# Mutating a minibinder against a DUF3795 domain-containing protein

The target was a DUF3795 domain-containing protein from Bdellovibrionota.

Target sequence: MSLQEIKSKLKELAFERTIPFCYGCYIKCPSGVCKSCGTDDLMRHLEGVGVEYGTDWVIESIVEEELEAVDLEEIFSQMIEELYGEEIQIGFISKSTSLAIKELDPIAWNIARGEYIDSLIEDESIMEVGCDYYWIHDLESL

Starting binder sequence: NLSPREQAREARATINRLKERILEAQAAARRSRDGPRKRALRRETRVLHGIAQELVALYGPPN

This is the structural model for those sequences.
Amino acid sequence: MSLQEIKSKLKELAFERTIPFCYGCYIKCPSGVCKSCGTDDLMRHLEGVGVEYGTDWVIESIVEEELEAVDLEEIFSQMIEELYGEEIQIGFISKSTSLAIKELDPIAWNIARGEYIDSLIEDESIMEVGCDYYWIHDLESL
Amino acid sequence: NLSPREQAREARATINRLKERILEAQAAARRSRDGPRKRALRRETRVLHGIAQELVALYGPPN
């Protein structure tokens, strides 16, 4: 699924999970008009969460509740271990490869992690939702 | 001790104050680039929204 298709799917999901809501009267309006004051200027209500205009906040709320954010440090460490092995032996000392590299040069570690994350974004493997990143295949499962 | 009419008046005033706080928290959350702070503001909104809904269920719309 393309990024455009995923964004469209998430917007449709946001409408499906919410109902119209009159902020003035503070009541749900499933018919699309407020039966208390007659307005059709309505917000979206997400049950158990809140009420606001638009769908972007709904998408963020659903994704944060139902999916785990990608642990960027963990996935980079895993890639490093797949590339160079899980452990490194230096004389009599055995240590996690990713920990050893990070401890020896934390500046290079941070730069390389950023480049790896940027490559995942370019490949459309992860997408930012709110303040976090999520796997595209997880977003497709919503 | 408040009369039923006085209780309803206080509830409506409370609902309106909650609505103002909710708008403030949502605006702050939209501006925030700090994930933990944004989530804390959304948790506050959730609590305030629940209280306002309960009061409207008991005392009617604040209009």

All structures and effects on binding described here came from computation, and none was measured.

Round 1. R30Y/R42N probably left the binder holding the target less tightly, according to the prediction. Binder R30 had formed a salt bridge with target E52, and binder R42 with target E60 and E64. Neither neutral replacement kept a steady contact. Giving up charge pairing with these glutamates was the likely cost, though the two mutations' shares could not be separated. The starting design remained the reference, the best design so far.

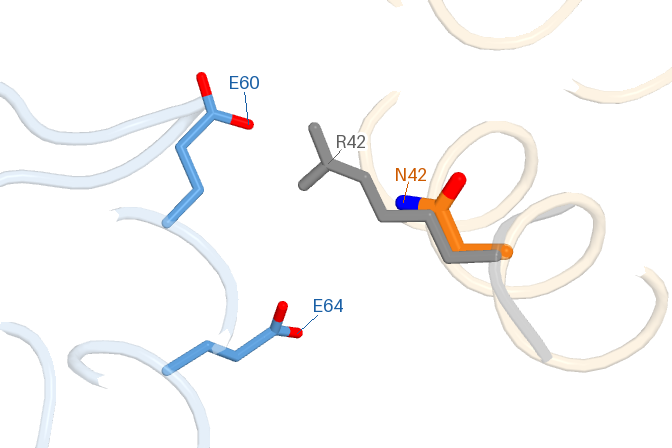
R42N beside target E60 and E64, with the old side chain in gray, the new one in orange and target residues in blue. Here and below, any dashes link polar atoms that lie close in one sampled model; some don't hold up in repeat predictions, and the text doesn't count them.

Round 2. Our calculations indicated that A52H strongly disfavored complex formation. The alanine had rested against target Y26, and the histidine kept that contact and added a hydrogen bond. However, binder K19 lost its hydrogen bonds to target Y23 and G24. The larger side chain may have disturbed the fit against this loop, costing more than it gained. The mutation was dropped.

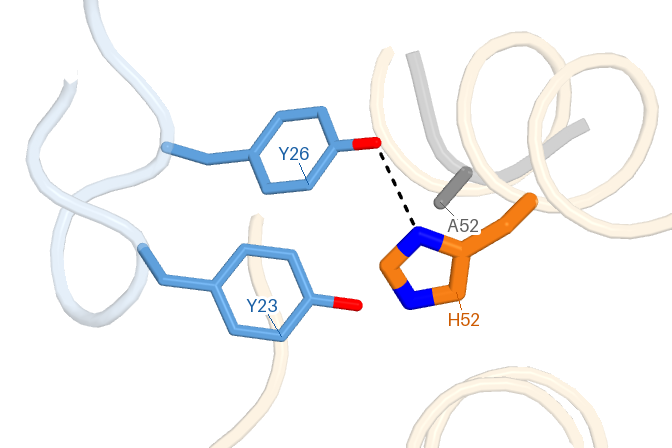
A52H with target Y23 and Y26.

Round 3. L23T/R39Q seemed to hurt predicted binding badly. At binder position 23, nonpolar packing against target Y23 gave way to a hydrogen bond. Binder R39 had paired with target D132, whereas the glutamine only grazed target E64. Packing was also lost between binder Q26 and target E52, and between binder V56 and target Y26. Either mutation could have been responsible, and neither was kept.

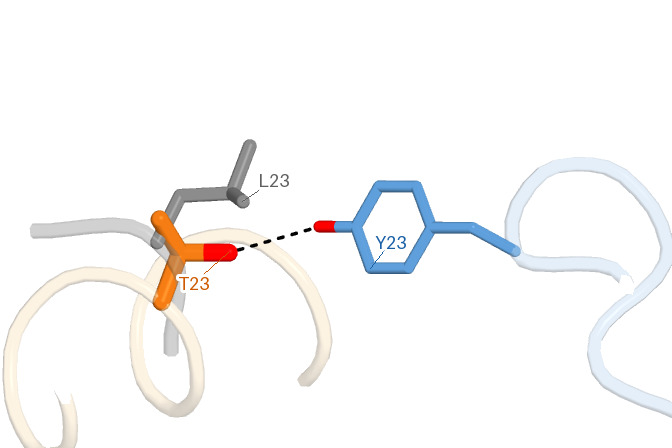
L23T next to target Y23.

Round 4. In terms of predicted binding, A8R/Q53L made the binder superior to the reference. Binder position 8 had no lasting contact with the target before or after. Binder Q53 had lain against target Y26, and the leucine reached target F21 as well. A nonpolar side chain on these aromatic rings was a plausible source of the gain, although Q53L was never tested alone. Both mutations entered the reference.

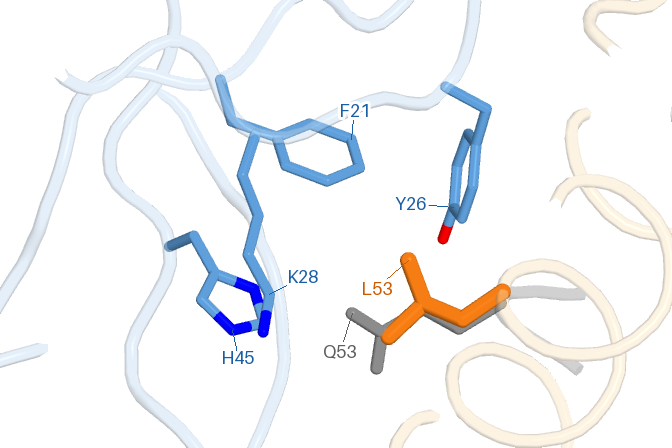
Q53L among target F21, Y26, K28 and H45.

Round 5. Q26K probably loosened the binder's modelled hold on the target. The lysine preserved the glutamine's hydrogen bond to the backbone of target V51 and exchanged packing against target E52 for a salt bridge. Meanwhile, binder R42 lost its salt bridge to target E64. The new charge pair apparently did not repay what was given up, and the reference stood.

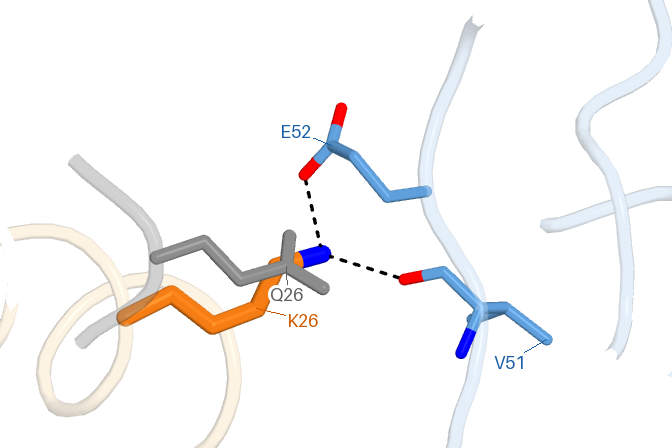
Q26K with target V51 and E52.

Round 6. The calculations indicated that T45V favored complex formation. The threonine had made no steady contact with the target, while the valine lightly brushed target V49 and G50. Replacing a hydroxyl with a methyl group changes size very little, and may have suited this nonpolar stretch or stabilized the binder's second helix. Such faint contacts left the cause uncertain. T45V was carried forward.

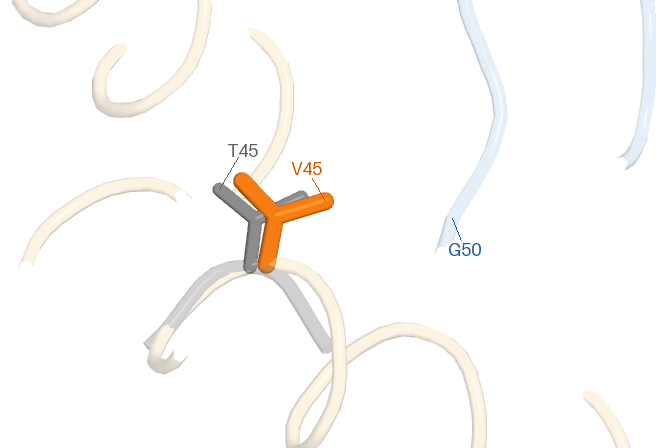
T45V near target G50.

Round 7. Q26N appeared to help binding in the model. Like the glutamine, the asparagine hydrogen-bonded to the backbone of target V51 and lay against target E52. Elsewhere, binder K38 gained a salt bridge to target E60. An amide shorter by one methylene may have let the binder settle differently while preserving its local contacts. Q26N joined A8R, Q53L and T45V in the reference.

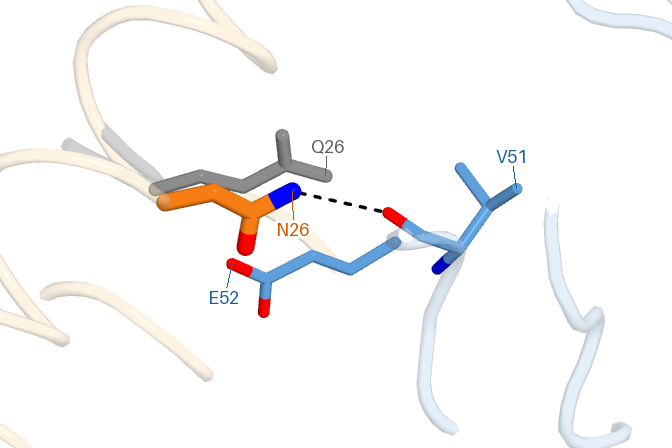
Q26N with target V51 and E52.

Round 8. For binding the target, R42E was predicted to make the binder far inferior to the reference. The arginine had leaned on target W57 and paired with target E60, and the glutamate held neither. The salt bridges from binder K38 to target E60 and from binder R39 to target D132 also disappeared. A negative charge facing this acidic surface probably unsettled the surrounding network. R42E was discarded.

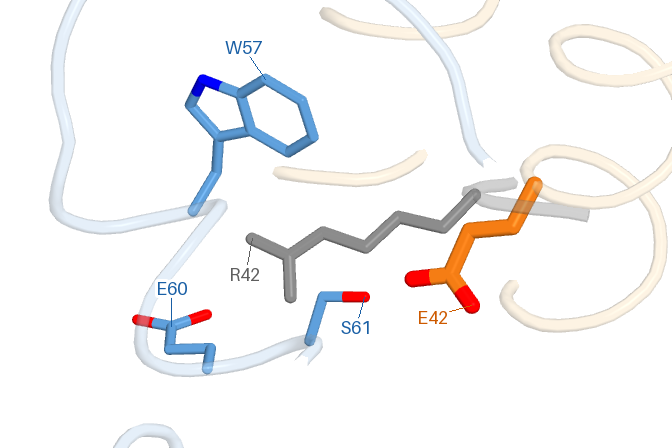
R42E with target W57, E60 and S61.

Round 9. R30K probably left the binder holding the target about as tightly, by the calculations. The arginine had packed against target E52 and formed a salt bridge with it, whereas the lysine found no stable partner. This suggested that the bridge was dispensable, at least with a positive charge still present, and hinted that R42N had mattered more in round 1. The reference retained R30.

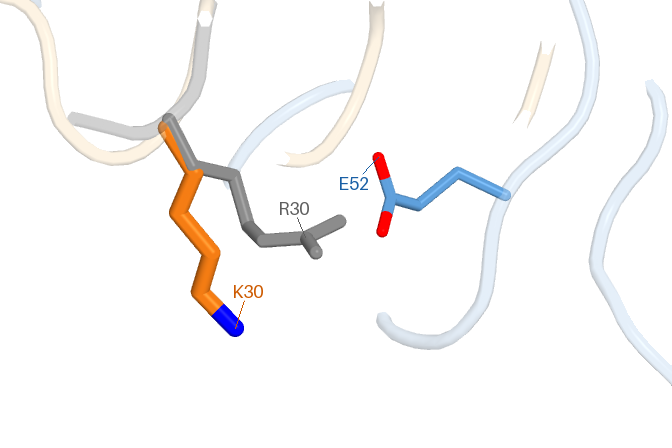
R30K beside target E52.

Round 10. Our calculations indicated that P62H was roughly neutral toward complex formation. In the binder's tail, the histidine kept the proline's packing against target C25 and added a hydrogen bond between their backbones. Binder P61 also gained contact with target I27. These additions brought no clear benefit, perhaps because they were offset by losing proline's rigidity. The reference was unchanged.

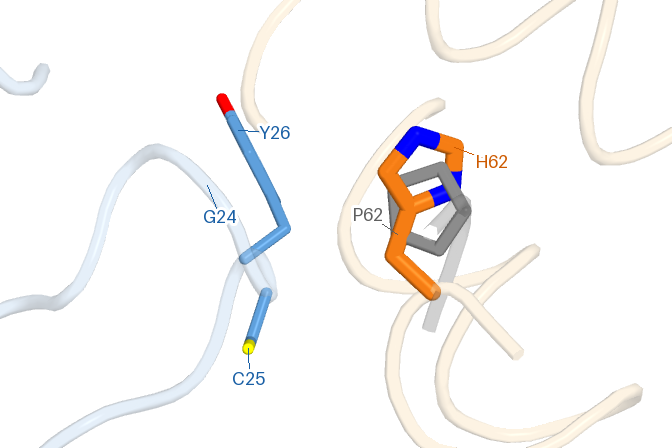
P62H alongside target G24, C25 and Y26.

Round 11. N26M seemed to do great harm to predicted binding. The methionine lay against target W57, abandoning the hydrogen bond to target V51 and the packing against E52. Binder R30 and R39 lost their bridges to target E52 and D132, and binder R46 lost contact with target V49. New contacts from binder L23 to target M43 and binder R42 to target E64 evidently did not compensate. Position 26 appeared to prefer a short, neutral, polar side chain, and N26 stayed.

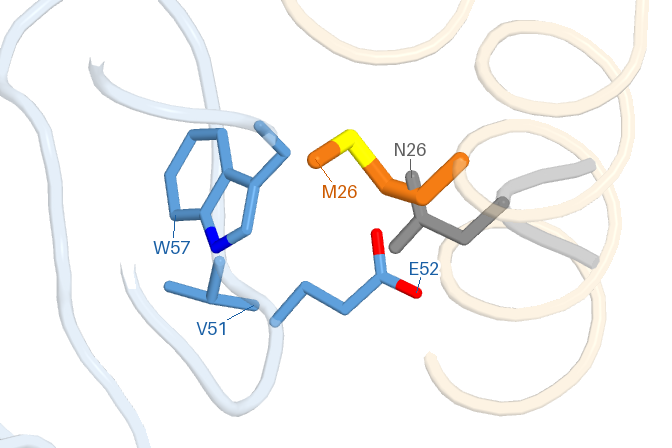
N26M with target V51, E52 and W57.

Round 12. In computed binding, K19E made the binder inferior to the reference. The glutamate still packed against target Y23 and Y26, and its backbone still bonded to Y23. What vanished were the lysine side chain's hydrogen bonds to the backbone of target Y23 and G24. A carboxylate cannot donate hydrogen bonds to backbone carbonyls, which likely explained the decline. K19 was retained.

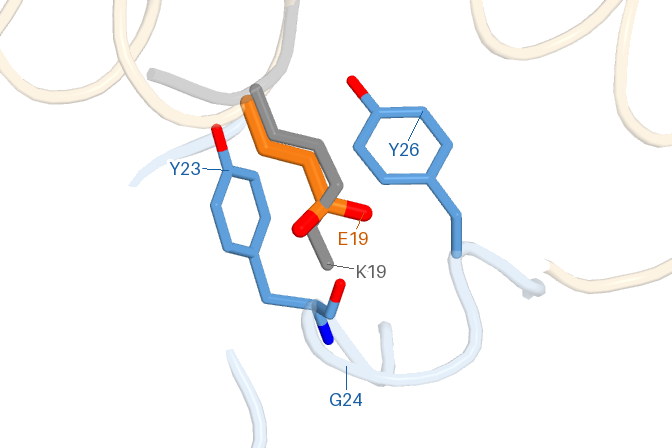
K19E with target Y23, G24 and Y26.

Round 13. N63I probably left the modelled complex about as tight as before. The binder's last residue had only skimmed target G24 and C25, and as isoleucine it skimmed G24 alone. A chain end so weakly engaged presumably had little to gain from becoming nonpolar. The mutation was not adopted.

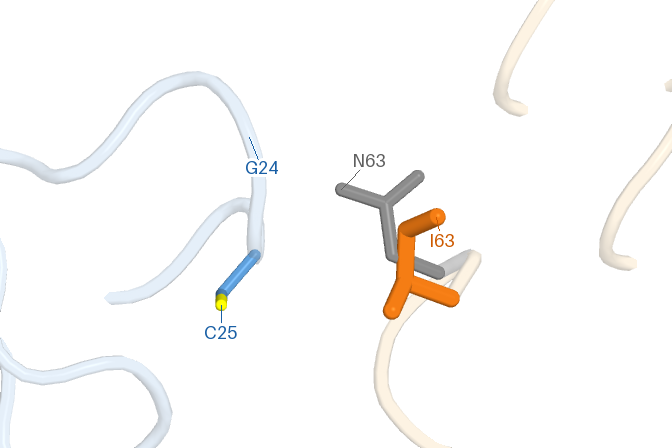
N63I near target G24 and C25.

Round 14. The calculations indicated that R39E disfavored complex formation. In the reference, the arginine packed against target E64 and formed salt bridges with E64 and D132. The glutamate instead put a negative charge close to E64. Binder R42 picked up a bridge to that residue, which may have softened the switch from attraction to repulsion. The reference kept R39.

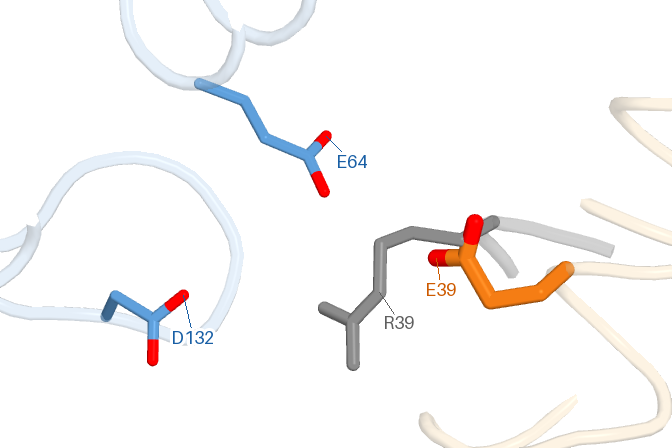
R39E with target E64 and D132.

Round 15. K38Y/R39A appeared to hurt binding in the model. The tyrosine replaced the lysine's salt bridge to target E60 with a hydrogen bond, and the alanine kept none of the arginine's contacts with target E64 and D132. Binder R42 also lost its bridge to target E60. Removing positive charge opposite these acidic residues was the likely cause, though neither mutation was isolated. Both were dropped.

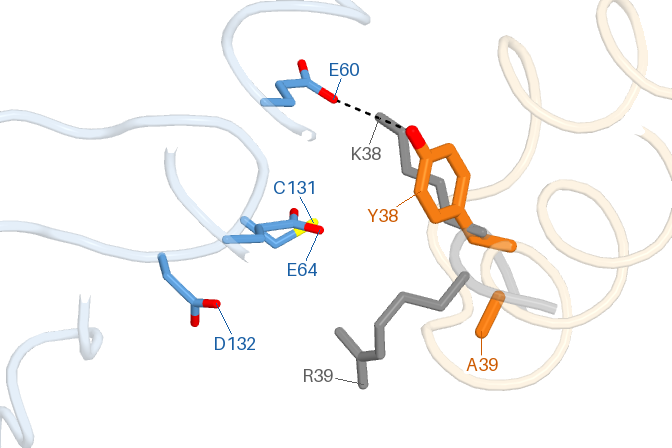
K38Y/R39A with target E60, E64, C131 and D132.

Round 16. In terms of expected binding, R46N put the binder about on par with the reference. The arginine had rested against target G48 and V49. The asparagine stayed against V49 and hydrogen-bonded to the backbone of G48. Since the arginine had formed no salt bridge, a smaller neutral residue could apparently serve as well. R46 remained in the reference.

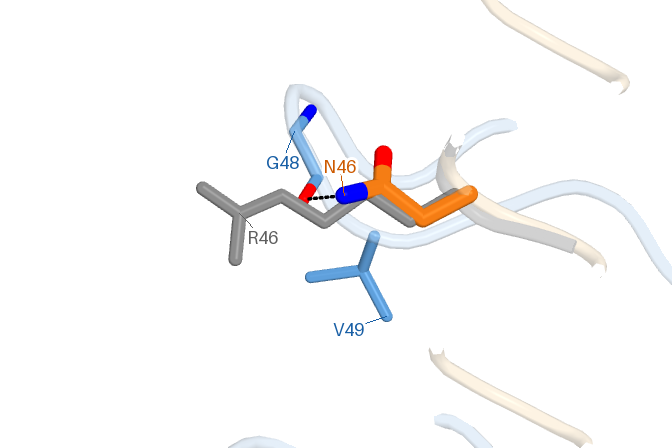
R46N beside target G48 and V49.

Round 17. K19R/V45E probably left the binder holding the target much less tightly, according to the prediction. The arginine reproduced the lysine's contacts with target Y23, G24 and Y26, while the glutamate, like the valine, only brushed target V49 and V51. Elsewhere, binder N26 lost its hydrogen bond to target V51, binder R42 its bridge to target E60, and binder V56 its packing against target Y26. A charge beside the target's valines was a plausible culprit, but the bulkier arginine could not be excluded. Neither mutation was kept.

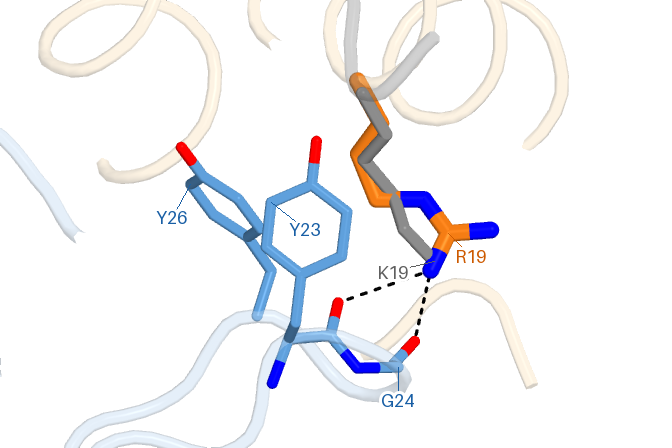
K19R with target Y23, G24 and Y26.

The best design overall was the reference established in round 7, carrying A8R/Q26N/T45V/Q53L. It was predicted to bind far better than the starting design, and its interface was modelled with confidence.

Final binder sequence: NLSPREQRREARATINRLKERILEANAAARRSRDGPRKRALRREVRVLHGIALELVALYGPPN

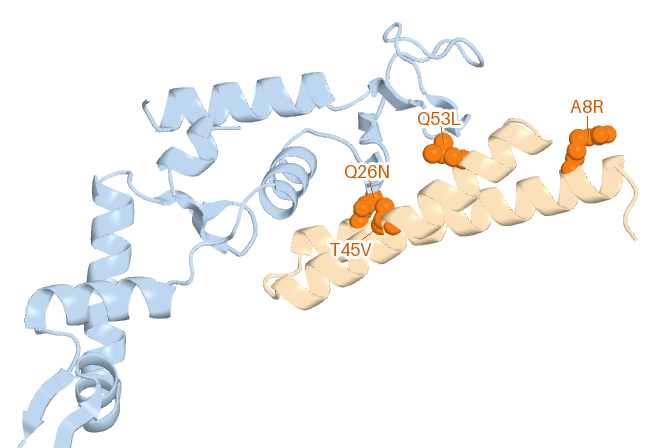
The whole final complex, with the target in pale blue, the binder in pale orange and the side chains that differ from the start as orange spheres.

Around target F21, Y23 and Y26, the predictions favored nonpolar packing supported by hydrogen bonds. That meant a hydrogen-bond donor such as lysine at binder position 19 and a small residue at 52. Leucines at binder positions 23 and 53 also appeared suitable, on the evidence of paired mutations. Binder H49 and V56 both lay against target Y26, with H49 also hydrogen-bonding to target Y26 and H45, but neither was varied.

Along target V49 to E52, the predictions favored valine at binder position 45 and asparagine at 26, where a short amide could reach the backbone of target V51. Opposite target E60, E64 and D132, they favored positive side chains at binder positions 38, 39 and 42, with the clearest evidence for the two arginines. Binder positions 30, 46, 62 and 63 each tolerated a substitution without clear gain.

The changes to avoid, by these predictions, were negative charge at binder positions 19, 39, 42 and possibly 45, a residue as bulky as histidine at 52, and lysine or methionine at 26. The favored designs largely preserved existing contacts, whereas a new hydrogen bond or salt bridge was no advantage when others came apart around it.